The chemical problem at this site was how to cover a mostly nonpolar surface while satisfying the polar groups around it. The target, a DUF934 domain-containing protein from Aliamphritea, presented a loop and an adjoining helical stretch rich in leucine, proline and phenylalanine, bordered by an aspartate, an asparagine and exposed backbone. Every structure and binding outcome here was predicted by a computer model, not measured.

Target: MQRVIKQQPDDAGQQDQWQLITELPAGFVPEPGTEYILPLSDWQLLAPAFNGFGQTPGVWFEADIELEPLEPVFTAAPIVAVAFPAFTDGSGFSTGSLIREVFGYQRELRAFGSLLSDQLGYLRRCGYDSVVLPEDQDMETGRQQFHADMVSYQGDILQPFTPFRRRVRPAEK

Starting binder, a 65-residue minibinder: GRSSSEEEEREEEEAANLKQRIQALISEFEESAEDGSISEEEKKELMRRLIAAILELREAERRSQ

Computed backbone of the complex, before any changes:
Amino acid sequence: MQRVIKQQPDDAGQQDQWQLITELPAGFVPEPGTEYILPLSDWQLLAPAFNGFGQTPGVWFEADIELEPLEPVFTAAPIVAVAFPAFTDGSGFSTGSLIREVFGYQRELRAFGSLLSDQLGYLRRCGYDSVVLPEDQDMETGRQQFHADMVSYQGDILQPFTPFRRRVRPAEK
Amino acid sequence: GRSSSEEEEREEEEAANLKQRIQALISEFEESAEDGSISEEEKKELMRRLIAAILELREAERRSQ
Repeated sequence: MQRVIKQQPDDAGQQDQWQLITELPAGFVPEPGTEYILPLSDWQLLAPAFNGFGQTPGVWFEADIELEPLEPVFTAAPIVAVAFPAFTDGSGFSTGSLIREVFGYQRELRAFGSLLSDQLGYLRRCGYDSVVLPEDQDMETGRQQFHADMVSYQGDILQPFTPFRRRVRPAEK
Repeated sequence: GRSSSEEEEREEEEAANLKQRIQALISEFEESAEDGSISEEEKKELMRRLIAAILELREAERRSQ
């Protein structure tokens, strides 16, 4: 993916290894040497088939998803990406905290979608290891915002993530 | 609902048949991968059939919403 900011600094110009699939096209076949992030519904059906190509796909889902049925995701997925909606209602922040604190997910957790640079420090504190910066946000500003709170200013041991208000996602519409 | 119960039963049967076909394709994929005798072209064809079946299932589920 392009425009990725990671908790650990990358070499300048290195491209992220993941290709996000928003919608599987008819006739899709995994390419050798490519790593994919699938929508949850495709991941649940297709992960065994991707394993036949020697690949373990990542998964993405919307920020207001119900997490309890997703325990297999947190066991198997090498990356989880959370799609933030155009109007932020806080669900993505609490979802990230819950994935880390309740489900114990220790692999890469990524935020993407409708993000603003001033949210990036808070996203990191919610447990996100990487973010995809929208095209209308300045990358240099985004990097400064994402990393600044790591450096500056808890003299104490970091407090554990506190889950925000849990959201129950309604059945899909 | 308010639609014909025959139409609802047919849509449910179609979705169930598609789910069974998807599971059969996944099983074929896993068995073929374990055997190691499948060609890359055969593996690609299985993937295309699997994705086609998934897309059909989504269309069927969308119609029943």

The binder docked through two helices. On the first, I26, F29 and E30 covered the target around P48 and A49. The second laid M47, L50, I51 and I54 across the nonpolar patch, flanked by K43 and R58. Each variant was compared with the parent sequence, meaning the best design up to that point.

## Variant 1: I22T/E41A/I51V

I22T/E41A/I51V ranked far lower than the parent. Binder T22 only grazed target L45, position 41 made no lasting contact before or after, and V51 added target P30 and F50 to the isoleucine's partners, F28 and L46. However, the binder shifted, losing the hydrogen bond from its K43 to the target's G52 backbone and some first-helix packing. No single substitution could be blamed.

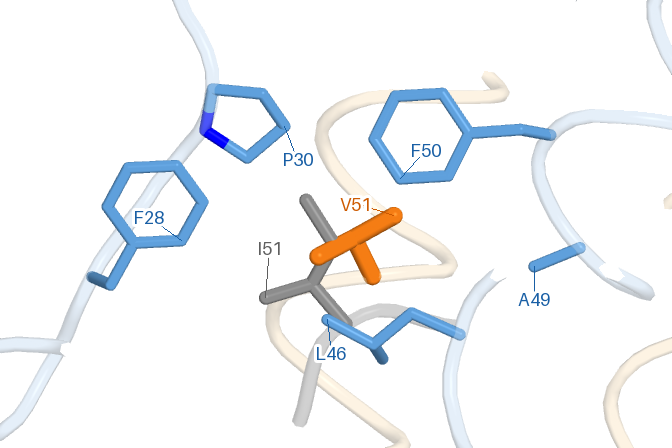
I51V near target F28, P30, L46 and F50, with the old binder overlaid on the new pose (old side chain gray, new orange, target blue). Only one of the repeated predictions is pictured each time, with dashes for its possible hydrogen bonds; the text goes by what most predictions agree on, which may be fewer bonds.

## Variant 2: K43L/L50R/I54V

K43L/L50R/I54V was expected to reduce affinity sharply, and the model could not place the binder reliably. Leucine could not replace the side-chain hydrogen bond from binder K43 to target G52. L50R put a charge where leucine had touched target L46, and I54V shortened a side chain resting on target L45 and L46. Any of these could have contributed.

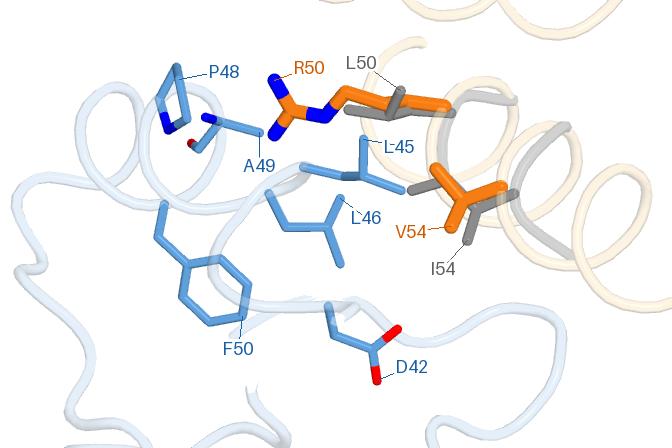
I54V and L50R near target L45, L46 and A49, with the variant overlaid on the earlier pose.

## Variant 3: F29L

F29L, on the first helix, ranked higher and became the parent sequence. The phenylalanine had touched target A49, G52 and F53, and leucine kept A49 and F53. Nearby, binder M47 traded target A49 for V29. Since some contacts disappeared, the benefit probably came from fit, with a smaller aliphatic side chain settling more easily against this surface than a rigid ring.

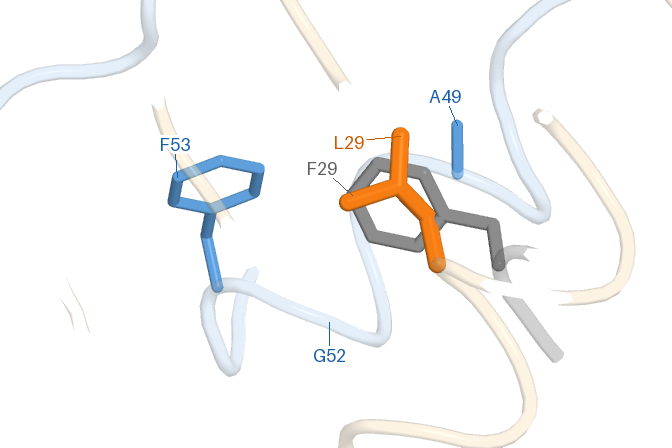
F29L beside target A49, G52 and F53.

## Variant 4: E30I/K43F/L50M

A large drop in affinity was predicted for E30I/K43F/L50M. Binder I30 lost the glutamate's contact with target P48, while M50 reached A49 as well as L46. Binder F43 lay against target P32, F50 and F53 but gave up the hydrogen bond to G52. The pose moved, and binder M47 lost target V29 and F53. The new hydrophobic contacts apparently did not repay what was displaced.

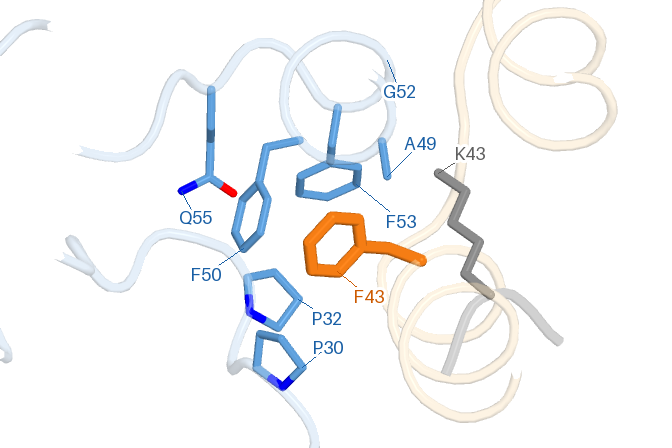
K43F among target P32, F50, G52 and F53.

## Variant 5: S32H/K43L/R58L

S32H/K43L/R58L also ranked far lower, with no dependable binding pose. Binder S32 had only brushed target G52, but the other substitutions removed polar links at opposite ends of the interface: K43 to the target's G52 backbone, and R58 to target D42. Leucine could supply neither a side-chain hydrogen bond nor a salt bridge, though the separate costs remained unknown.

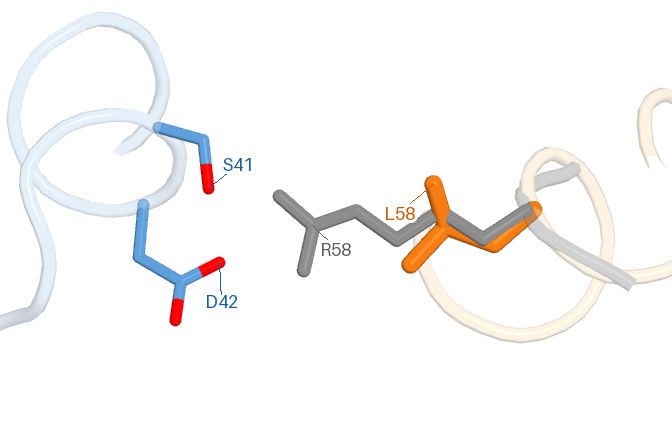
R58L near target S41 and D42, with the variant overlaid on the earlier pose.

## Variant 6: K43V

K43V alone was expected to reduce affinity greatly, leaving the docking uncertain. Lysine had done two jobs, laying its carbon chain against target F53 and hydrogen bonding to the G52 backbone. Valine was short and had no side-chain donor. The variants with leucine or phenylalanine here had also fallen, which suggested that hydrophobicity could not replace that polar link.

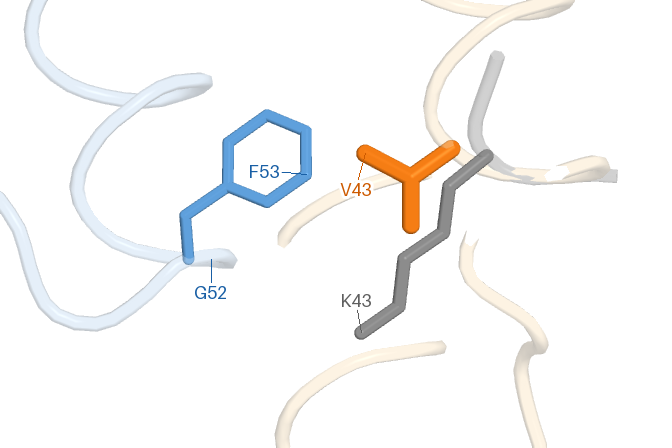
K43V beside target G52 and F53.

## Variant 7: I26V/E30D/I54A

I26V/E30D/I54A was expected to enhance affinity, and all three substitutions joined F29L in the parent sequence. Binder position 26 moved from target L45 and P48 to L46, P48 and A49. Binder D30 kept P48 and added a hydrogen bond to target N51, while A54 kept L46 and released L45. A backbone-to-backbone hydrogen bond also appeared between binder L29 and target G52. Shorter side chains may have let the helices sit closer, but the credit belonged to the set.

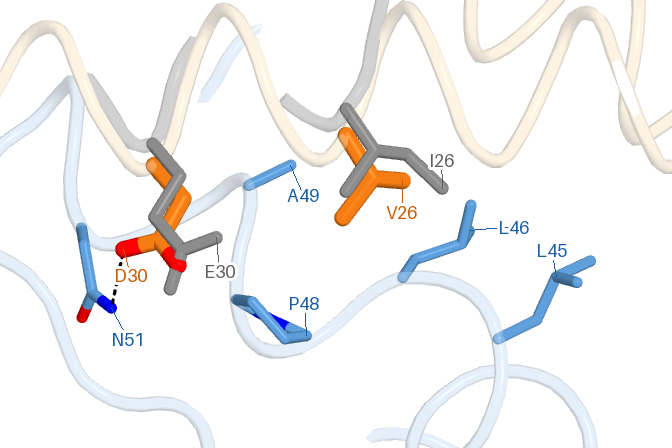
I26V and E30D facing target L45, L46, P48, A49 and N51.

## Variant 8: R48Q

R48Q left the ranking essentially unchanged and was not kept. The binder's arginine had rested on target V29 in the loop, and glutamine did the same while also touching G27. With no salt bridge to lose, this position seemed not to need its charge.

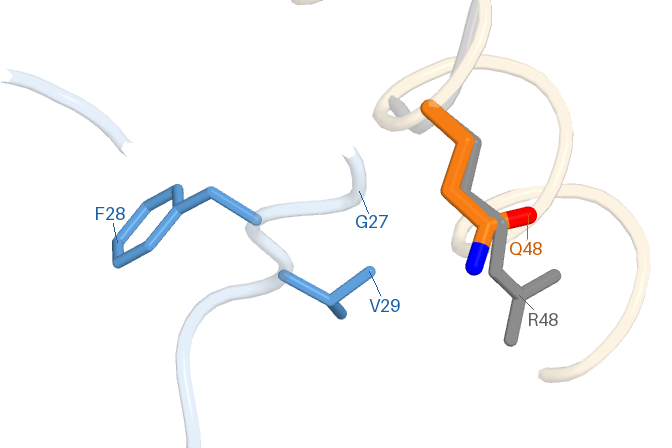
R48Q next to target G27, F28 and V29.

## Variant 9: I51V

Predicted affinity held about level with I51V, so the parent stayed. Both isoleucine and valine at this second-helix position touched target F28, suggesting that the extra carbon added little. In this background, at least, the substitution did not reproduce the fall seen in variant 1.

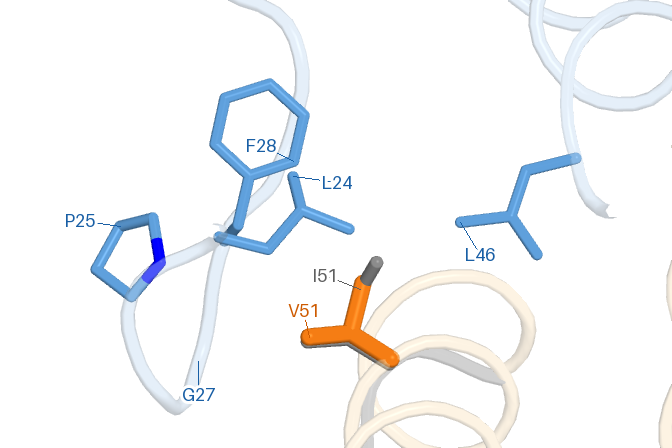
I51V near target L24, F28 and L46.

## Variant 10: V26L/K44V/R48W

V26L/K44V/R48W ranked well below the parent, a large loss, and gave no credible docked structure. Binder V26 had nestled against target L46, P48 and A49, where a longer leucine might have been crowded. Binder K44 and R48 had both lain on target V29, and their flexible chains gave way to a short branch and a bulky ring. The effects could not be separated.

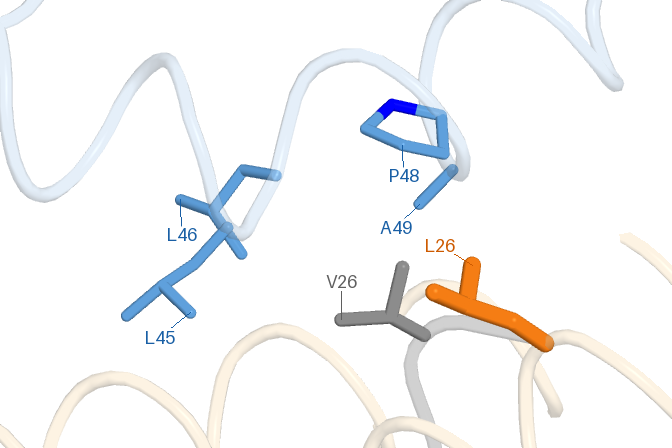
V26L facing target L45, L46, P48 and A49.

## Variant 11: K19Y/R48Q/I51V

K19Y/R48Q/I51V was expected to reduce affinity. Binder Y19 reached target L45, where lysine had made no persistent contact, Q48 added target G27, and V51 added L24. Elsewhere, binder L29 lost both target F53 and its backbone bond to G52, and M47 lost V29. Because R48Q and I51V were each neutral alone, the tyrosine was the likeliest cause, though a combined effect remained possible.

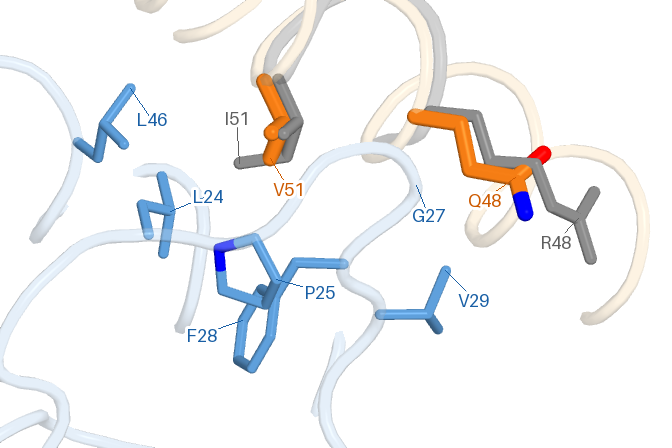
I51V and R48Q along target L24, G27, F28 and V29.

## Variant 12: L25Y/R48Q/R58K

L25Y/R48Q/R58K ranked about level with the parent and was set aside. Binder position 25 stayed clear of the target, and Q48 again touched target G27 and V29. Binder K58 lost the arginine's packing and hydrogen bond with target S41 but preserved the salt bridge to D42. The positive charge therefore looked more important than the serine contact.

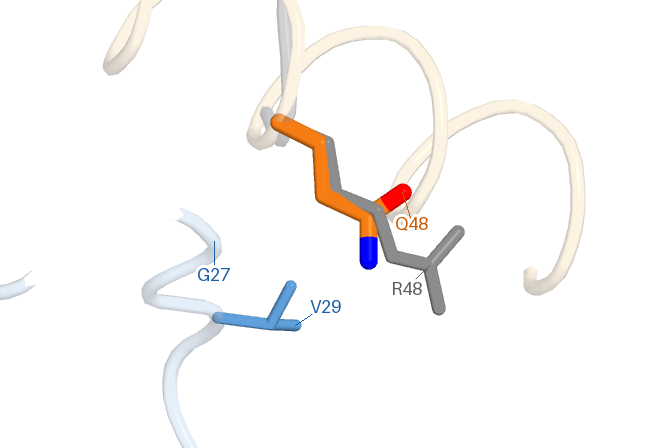
R48Q beside target G27 and V29.

## Variant 13: K44R

K44R made no appreciable difference to expected affinity and was not carried forward. Arginine lay against target V29 just as the binder's lysine had. Both offered a long, flexible chain with a positive tip, and the larger head group found no new partner.

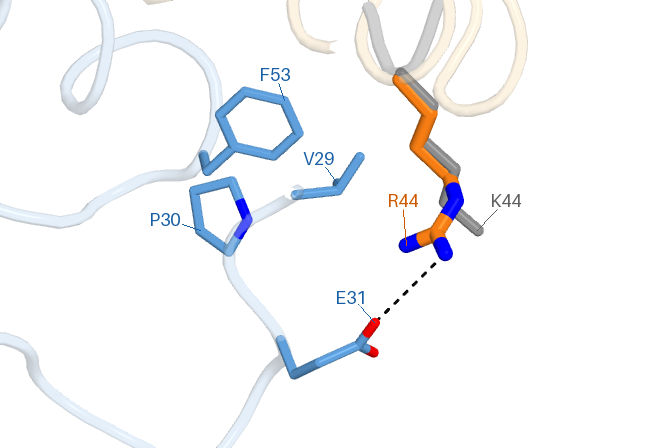
K44R near target V29, P30, E31 and F53.

## Variant 14: M47L

With M47L, the ranking fell steeply and the model lost confidence in the pose. The binder's methionine had sat centrally against target V29, P30, F50 and F53, spanning the loop and the helical stretch. Leucine was similarly hydrophobic but branched and shorter in reach, so it probably could not thread between those residues as the unbranched chain did.

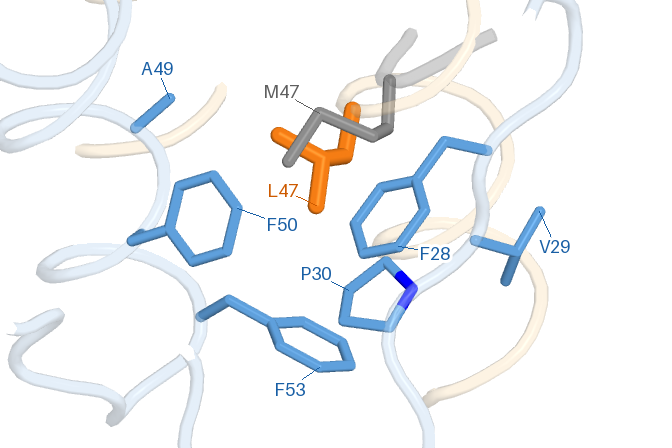
M47L among target V29, P30, F50 and F53.

## Variant 15: L29Y

L29Y was predicted to reduce affinity substantially. Tyrosine touched target A49, G52 and F53 and hydrogen bonded to the A49 backbone, replacing the leucine's backbone bond to G52. Its neighbours suffered: binder V26 lost target L46 and A49, and D30 lost P48. The ring probably propped the first helix away, consistent with leucine having outranked phenylalanine earlier.

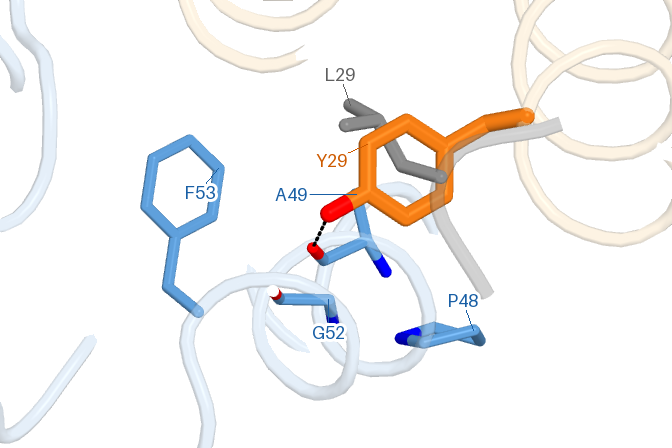
L29Y beside target P48, A49, G52 and F53.

## Variant 16: V26Y/I51M/R58H

V26Y/I51M/R58H ranked much lower, without a trustworthy pose. Binder Y26 put a large ring where valine had met target L46, P48 and A49, and M51 altered the side chain facing target F28. Binder H58, shorter than arginine and usually uncharged, was a poor candidate for the salt bridge to target D42. Crowding and lost charge were both plausible causes, but neither was isolated.

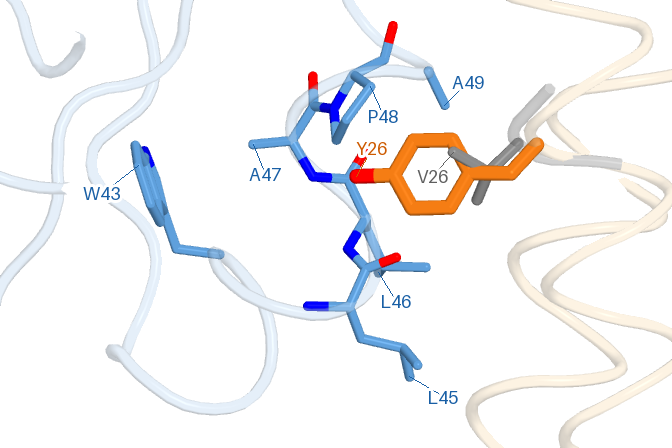
V26Y near target L45, L46, P48 and A49, with the variant overlaid on the earlier pose.

## Variant 17: I22T

I22T neither raised nor lowered the ranking noticeably, so the parent was retained. Threonine kept the isoleucine's contact with target L45, which binder L57 now touched too. This edge position apparently tolerated a smaller, more polar side chain. The contacts did not settle why variant 1, built on an earlier parent, had fared so differently.

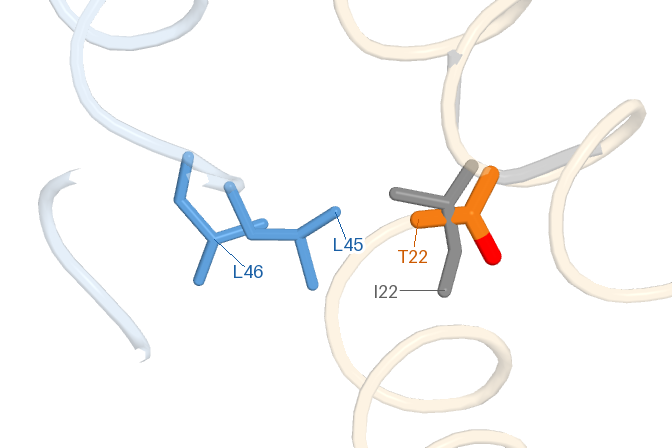
I22T near target L45 and L46.

## What this target wants

The best design was variant 7, carrying I26V/F29L/E30D/I54A relative to the start. It ranked far higher than the starting binder, and its interface was predicted with confidence.

Final sequence: GRSSSEEEEREEEEAANLKQRIQALVSELDESAEDGSISEEEKKELMRRLIAAALELREAERRSQ

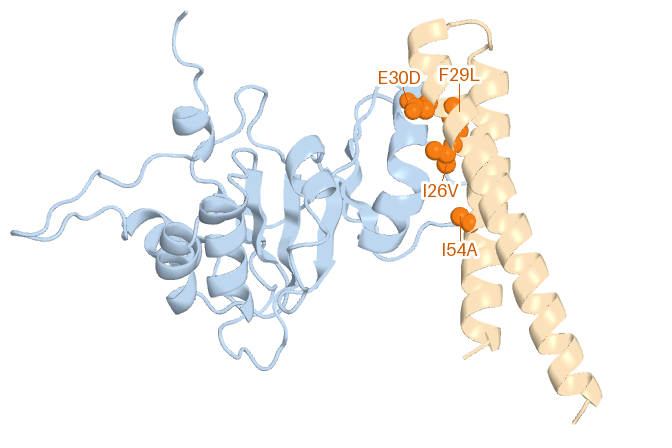
The final complex, with the target pale blue, the binder pale orange and side chains that differ from the start as orange spheres.

The predictions favored a close-fitting nonpolar core with a polar link at each end. The clearest preferences on the binder were methionine at 47, between the target's loop and its F50 and F53; lysine at 43, reaching the target's G52 backbone; and leucine rather than an aromatic ring at 29. Binder V26, D30 and A54 were favored as a group, with the aspartate bonding to target N51. At binder 58, arginine or lysine maintained the salt bridge to target D42, while L50 and either isoleucine or valine at 51 covered target L46 and F28.

The margins were more forgiving, accepting threonine at binder 22, arginine at 44 and glutamine at 48 without predicted gain. The changes to avoid were hydrophobic replacement of binder K43, leucine at 47 and rings at 29. On weaker evidence from combined substitutions, the predictions also disfavored bulk at 26 and loss of charge at 58. Extra contacts were a poor guide when they came at the expense of the existing fit.